Student: The target is the beta-barrel protein YwiB from Paenibacillus.

Target sequence: MSNKKNVRIRITSVAGQESIIQEARGELYIREGKVYVLYQETSEEMGSTSTMVKAGPEELKITRKGQVGSEQTFVAGHSRTGWYRMPQGSLPMETRTRTYVRNLQDGIGVIDWSYDLYVGEEHAGLYILSLTIQEDVR

Starting minibinder: MSREELAERLAREIAEVVSIISESESPSLRRKGAAGVGAILHRYGKVSLREMVEELRELLEELREEARQ

Predicted structure:
């Protein structure tokens, strides 16, 4: 039996000089040493996008479902092929993960990771991310 | 413009950037194109599709201008 918690999340991502902060509310559950966070992103123009973060001990997977879907996998020291699914087909992208660190107590805490993104075998940039998970007591 | 039309336009224009990248012999133009697509997609789910399409159009104009030089 899995226990779901209501959580607030904050994602900070840095690419070059640009920093983006995203906040959302979602649900968290833990199964077999993996932490799952599910949250929604809604825009008036676009409807909702559902995001699942699956944080294992050595692998982070992020899946988005919406008009443009995506899936990216991060394993420190390794390359993984991800994709963006668009109406005309899938666009593959490669992530080469530099770091992945999980500092969680019962799913609460911080996940940090960084990776190099490749588009068409060209280096697209270095991305540094931090996901903070807090209990939502509302 | 509908959500579906914006998503389709986004997909077409990204494919166009990737085509320019794959056909160019200029390393700087290829890197600029890849970095631009990466930055725009990095904002997916954080900004509207309309905003993403507008940024991508600007990127395309820059790449086409530089490819002619």
């Amino acid at each position: 039996m899995s226990n779901k918690k209501n959580v607030r999340i904050r994602i900070t991502s840095v690419a070059g000089q640009e920093s983006i902060i995203q906040e959302a509310r979602g649900e968290l559950y833990i199964r077999e040493g993996k932490v799952y966070v599910l949250y929604q992103e809604t825009s008036e123009e676009m409807g909702s996008t559902s995001t699942m973060v699956k944080a294992g001990p050595e692998e982070l997977k992020i899946t988005r479902k919406g008009q443009v879907g995506s899936e990216q996998t991060f394993v420190a020291g390794h390359s993984r092929t991800g994709w963006y699914r668009m109406p005309q087909g899938s666009l593959p992208m490669e992530t080469r993960t530099r770091t992945y660190v999980r500092n969680l107590q019962d799913g609460i805490g911080v996940i940090d990771w960084s990776y190099d993104l490749y588009v068409g075998e060209e280096h697209a940039g270095l991305y540094i991310l931090s996901l903070t998970i807090q209990e939502d007591v509302r | 413009m509908s959500r579906e039309e914006l998503a389709e336009r986004l997909a077409r224009e990204i494919a166009e950037v990737v085509s320019i990248i794959s056909e160019s012999e200029s390393p700087s133009l290829r890197r600029k194109g890849a970095a631009g697509v990466g930055a725009i997609l990095h904002r997916y789910g954080k900004v509207s599709l309309r905003e993403m399409v507008e940024e991508l159009r600007e990127l395309l104009e820059e790449l086409r201008e530089e490819a002619r030089q």

All structures and binding effects here are computed, not measured.

The first round mutates the binder's Arg12, which grazes target Gln88. What does Arg12Tyr do?

Tutor: Predicted affinity hardly moves, so the parent sequence stays. Tyr12 finds no lasting partner, suggesting this position contributes little.

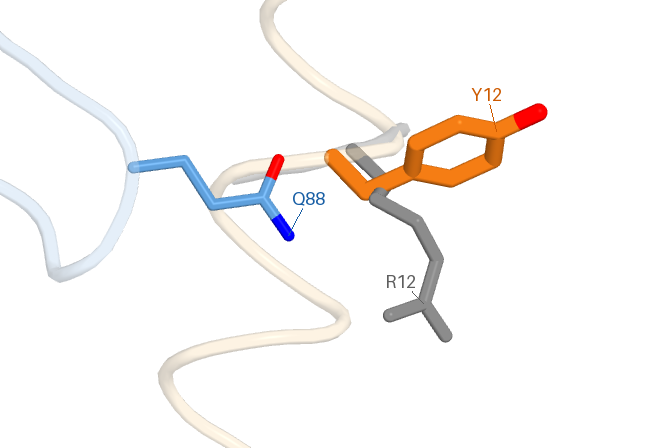
Arg12Tyr beside target Gln88, with the old side chain gray, the new one orange and target residues blue. Each close-up shows one of several predicted models, with close polar atoms joined by dashes; the text counts only contacts that most of the models share.

Student: And Lys46Gly? This loop lysine rests against target Ile20 and Gln22, close to Arg64.

Tutor: It brings a large predicted gain and becomes the parent sequence. Gly46 makes a backbone hydrogen bond to target Tyr84. Removing the lysine probably relieves crowding and repulsion from the positive Arg64.

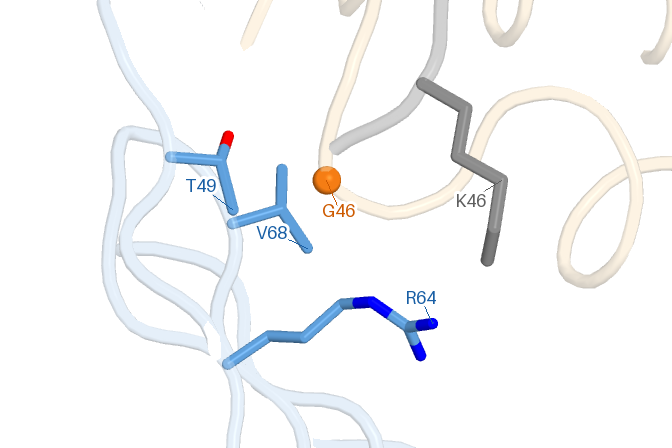
Lys46Gly near target Thr49, Arg64 and Val68, with the old binder overlaid on the new pose.

Student: What about Arg30Asp + Ala35Met + Tyr44Arg in helix 2? Arg30 forms a salt bridge with target Glu122, Ala35 touches target Ala124, and Tyr44 has no stable partner.

Tutor: This underperforms badly in silico, and no reliable binding arrangement emerges. An aspartate facing Glu122 could repel it, but the three effects cannot be separated.

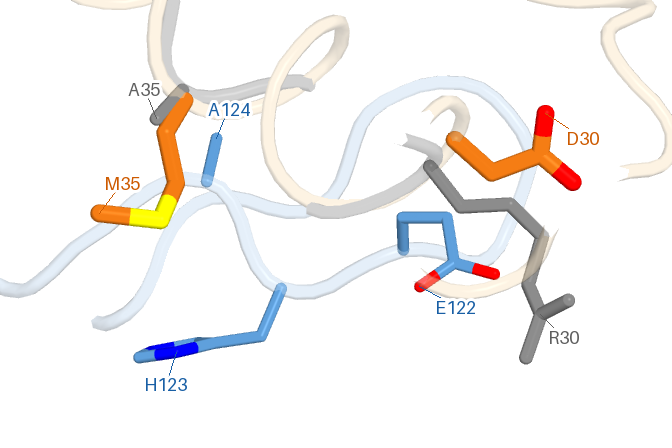
Arg30Asp and Ala35Met with target Glu122, His123 and Ala124.

Student: Leu41 lies against target Tyr84. How does Leu41Ser fare?

Tutor: Predicted affinity falls sharply. Serine still touches Tyr84 and adds a backbone hydrogen bond, while binder Val37 loses target Val119. The bond apparently cannot replace leucine's hydrophobic bulk.

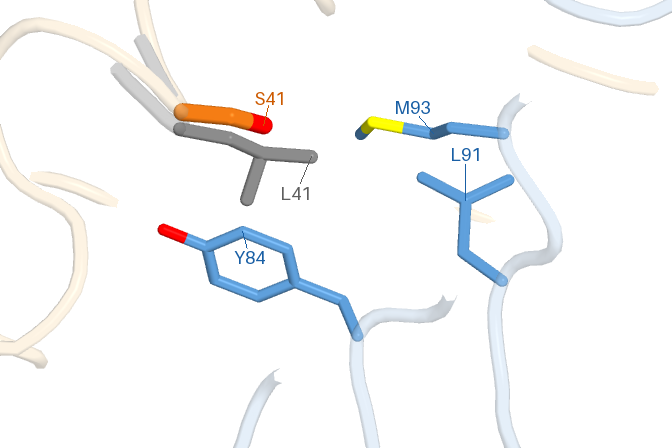
Leu41Ser with target Tyr84, Leu91 and Met93.

Student: Next is Ala34Val + Leu49Glu + Arg50Asn. Ala34 sits against target Glu122 and Ala124, Leu49 skims target Glu45 and Val68, and Arg50 pairs with that Glu45.

Tutor: It comes out far behind in the prediction, with no trustworthy pose. Valine may crowd a tight spot, and the other mutations remove a positive charge and add a negative one near Glu45. Any could be responsible.

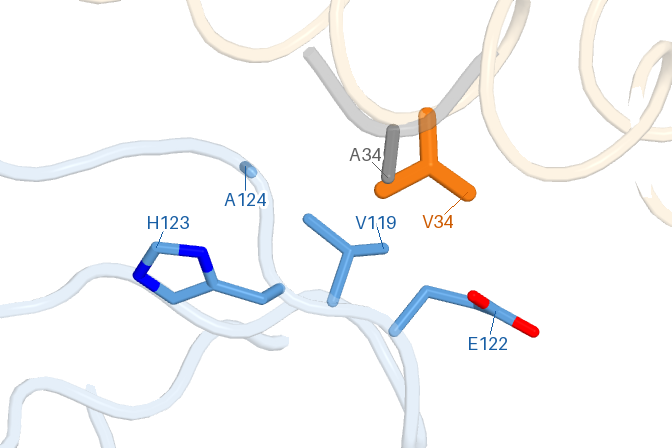
Ala34Val with target Val119, Glu122, His123 and Ala124.

Student: What of Arg43Leu? The arginine forms a salt bridge with target Glu18 and leans on Ile20.

Tutor: A much weaker binder is expected. Leucine keeps the Ile20 contact but cannot pair with Glu18, so the charge probably matters.

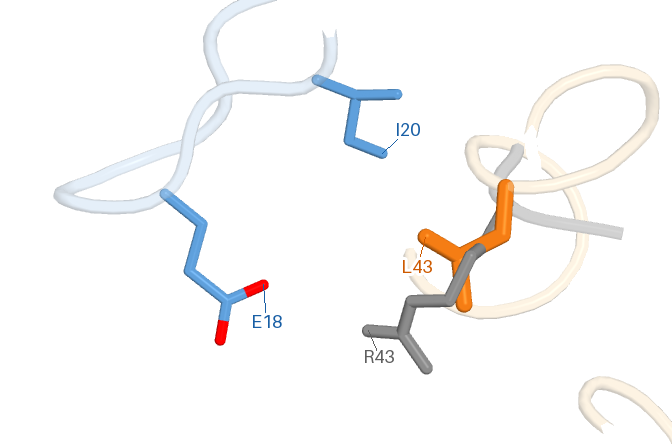
Arg43Leu with target Glu18 and Ile20.

Student: And Arg3Ser + His42Val + Leu49Arg? Arg3 touches target Gln67, His42 hydrogen-bonds to target Ser13 and meets Tyr127, and Leu49 brushes target Glu45 and Val68.

Tutor: The predicted loss is large. Ser3 touches target Met46, Arg49 has no regular partner, and Val42 keeps Tyr127 without bonding to Ser13. That missing bond is one possible cause among several.

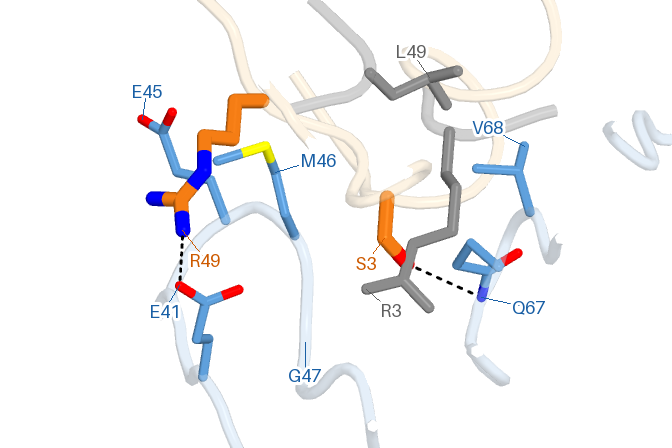
Arg3Ser and Leu49Arg with target Glu45, Met46, Gln67 and Val68.

Student: Val47, in the binder's loop, makes a backbone hydrogen bond to target Ser43. What happens with Val47Tyr?

Tutor: The prediction is about level, and valine stays. Tyrosine loses that bond and only grazes target Gln22, Met46, Thr49 and Arg64, so its ring seems to add little.

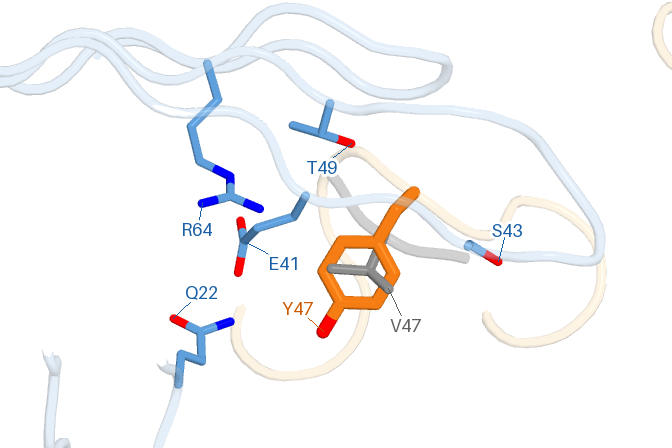
Val47Tyr with target Gln22, Ser43, Thr49 and Arg64.

Student: How about Ala11Ile + His42Val + Gly46Arg? Ala11 touches target Gln88, His42 engages target Ser13 and Tyr127, and Gly46 bonds to target Tyr84.

Tutor: Predicted affinity drops steeply, and the binder shifts. Ile11 meets target Met86, Gln88 and Gly89, Val42 retains only Tyr127, and Arg46 lies on target Ile20. Losing histidine and restoring a long positive side chain at 46 are both plausible causes, though neither is isolated.

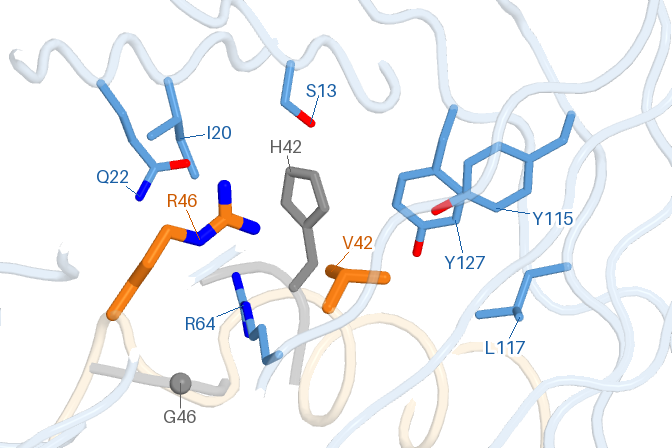
His42Val and Gly46Arg with target Ser13, Ile20, Arg64 and Tyr127.

Student: Next is Ile14Met + Glu23Ser + Glu51Gln. Ile14, in helix 1, contacts target Met86 and Leu91, while neither glutamate has a steady partner.

Tutor: This outperforms the parent sequence in silico, and all three mutations carry forward. Met14 keeps both partners, while Ser23 and Gln51 stay unengaged. Elsewhere, binder Ala11 gains target Met86 and binder Val37 loses target Val119. Flexible methionine may fit better, or shedding negative charge may suit this glutamate-rich site; the contacts don't settle it.

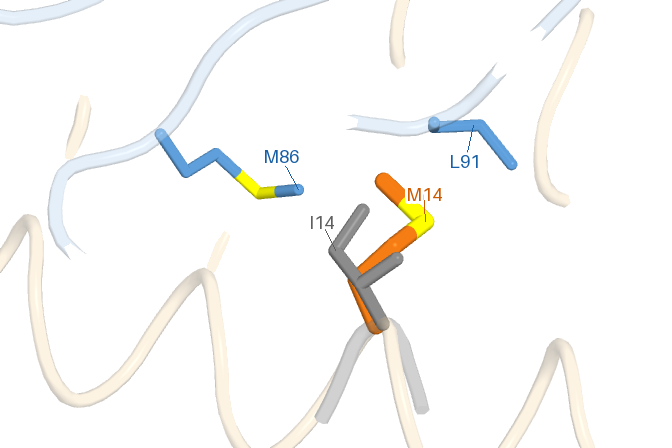
Ile14Met with target Met86 and Leu91.

Student: His42 now bonds to target Ser13 and nestles against Ala15, Ile20 and Tyr127. What does His42Ala do?

Tutor: It comes out behind in the prediction. Alanine reaches only Tyr127, so the ring's packing and hydrogen bond are probably missed.

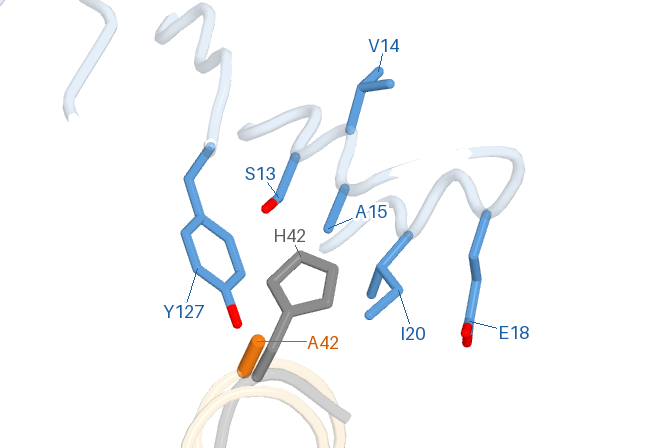
His42Ala with target Ser13, Ala15, Ile20 and Tyr127.

Student: And Ser22Asp + His42Ala + Arg43Leu? Ser22 has no lasting contact, His42 has those same partners, and Arg43 engages target Glu18 and Ile20.

Tutor: That gives a large predicted loss. Asp22 stays free and Ala42 keeps only Tyr127. Leu43 touches target Ala15, Glu18, Ser19 and Ile20, but forms no salt bridge. The result fits the separate losses with His42Ala and Arg43Leu.

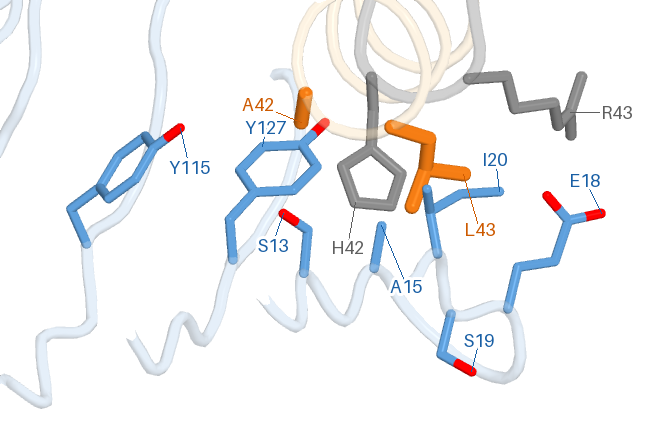
His42Ala and Arg43Leu with target Ser13, Glu18, Ile20 and Tyr127.

Student: What about Arg43Lys, at that same contact with target Glu18 and Ile20?

Tutor: Predicted affinity is essentially unchanged, and arginine stays. Lysine only brushes both residues. Set beside leucine, this suggests that positive charge near Glu18 matters more than close packing.

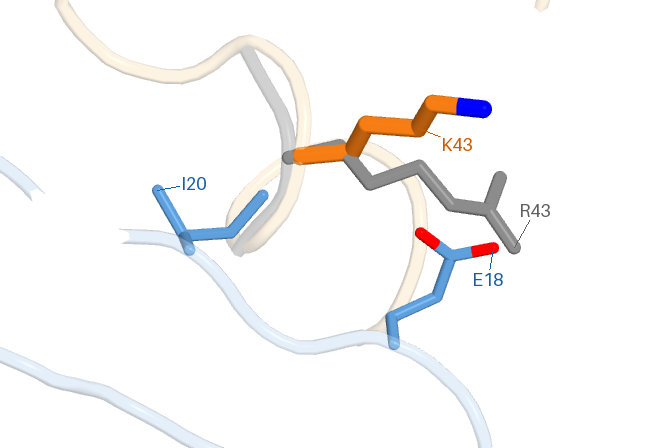
Arg43Lys with target Glu18 and Ile20.

Student: How does Leu10Val + Arg43Asn + Gly46Asn fare? Leu10 touches target Met86, Arg43 holds target Glu18 and Ile20, and Gly46 now just skims target Met46, Arg64 and Tyr84.

Tutor: It is expected to bind much more weakly. Val10 loses its contact, Asn43 keeps only Ile20, and Asn46 meets target Ile20 and Gln22, as the starting lysine does. The lost charge at 43 likely contributes, though all three may.

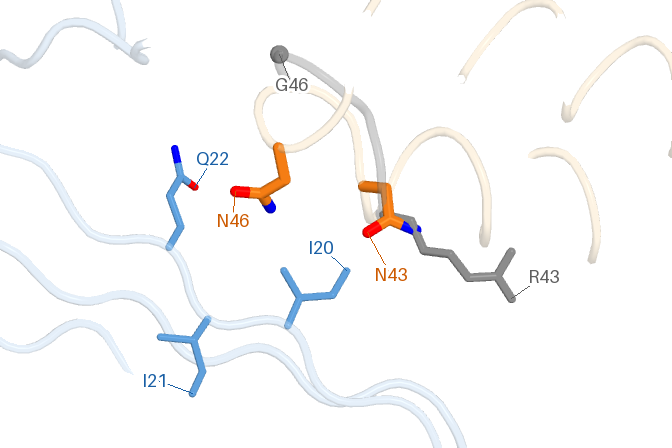
Gly46Asn and Arg43Asn near target Ile20, Ile21 and Gln22, with the old binder overlaid on the new pose.

Student: And His42Glu, replacing the ring that meets target Ser13, Ala15, Ile20 and Tyr127?

Tutor: Predicted affinity falls a long way. Glutamate retains the Ser13 hydrogen bond and the Tyr127 contact, so those seem insufficient. It loses Ala15 and Ile20, and its charge may be costly in this partly nonpolar spot near target Glu18.

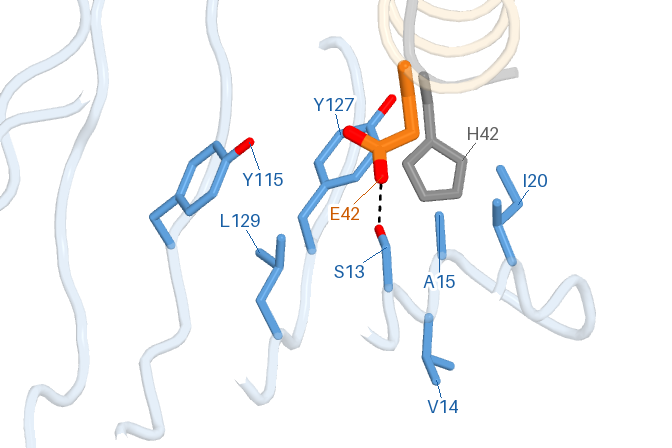
His42Glu with target Ser13, Ala15, Ile20 and Tyr127.

Student: Ala34 rests on target Glu122 and Ala124. What does Ala34Gly give?

Tutor: It underperforms heavily in silico. Glycine merely grazes target His123 and Ala124. Alanine's methyl group probably fills a small space, and glycine may also destabilize the helix.

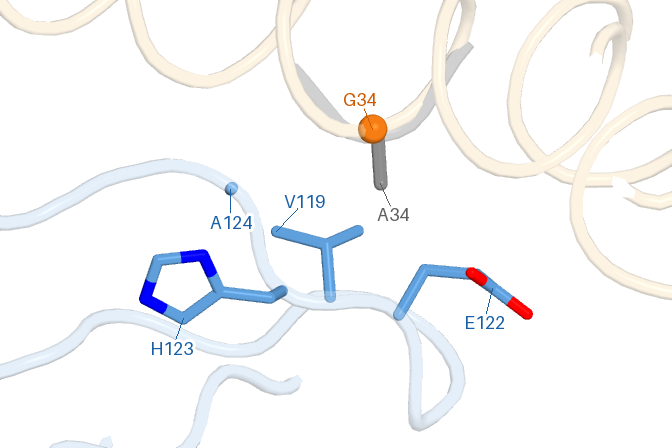
Ala34Gly with target Val119, Glu122, His123 and Ala124.

Student: What about Val47Trp? The valine now lightly touches target Gln22, Ser43 and Met46.

Tutor: The prediction is roughly a tie, so the parent sequence stays. Tryptophan lies against Gln22 and makes a backbone bond to Ser43, but binder Arg50 loses its salt bridge to target Glu45. Gains and losses may cancel.

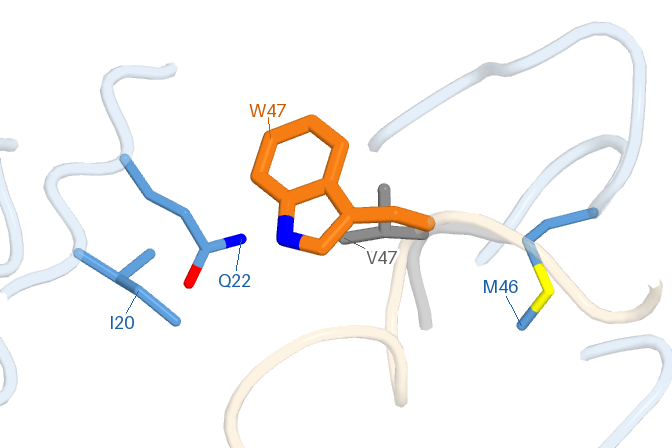
Val47Trp with target Ile20, Gln22 and Met46.

Student: Which design is best overall?

Tutor: The one carrying Ile14Met + Glu23Ser + Lys46Gly + Glu51Gln. It comes out far ahead of the start in the prediction, with a confidently modelled interface.

Final sequence: MSREELAERLAREMAEVVSIISSSESPSLRRKGAAGVGAILHRYGGVSLRQMVEELRELLEELREEARQ

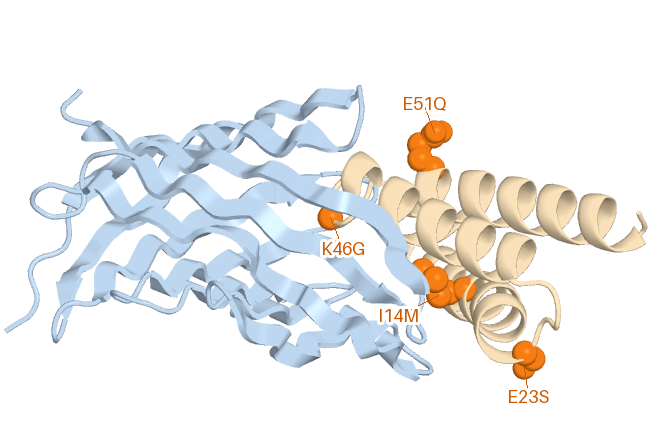
The final complex, with the target pale blue, the binder pale orange and side chains that differ from the start as orange spheres.

Student: What does this target want from a binder?

Tutor: The predictions favor an interface built around helix 2: small Ala34 against target Glu122 and Ala124, hydrophobic Leu41 on target Tyr84 and Met93, the His42 ring at target Ser13 and Tyr127, and arginine or lysine at 43 near target Glu18. In the following loop, they favor glycine at 46.

The modelled complex also sets binder Leu10 and Met14 on the target's hydrophobic patch around Met86, and pairs binder Arg30 and Arg50 with target Glu122 and Glu45, though no single mutation tests these. Binder positions 12 and 47 tolerate aromatic rings without benefit.

The predictions argue against lysine at binder position 46, and possibly other sizable side chains there, as well as glycine at 34, a small polar residue at 41, losing the positive charge at 43, and replacing His42, especially with an acid.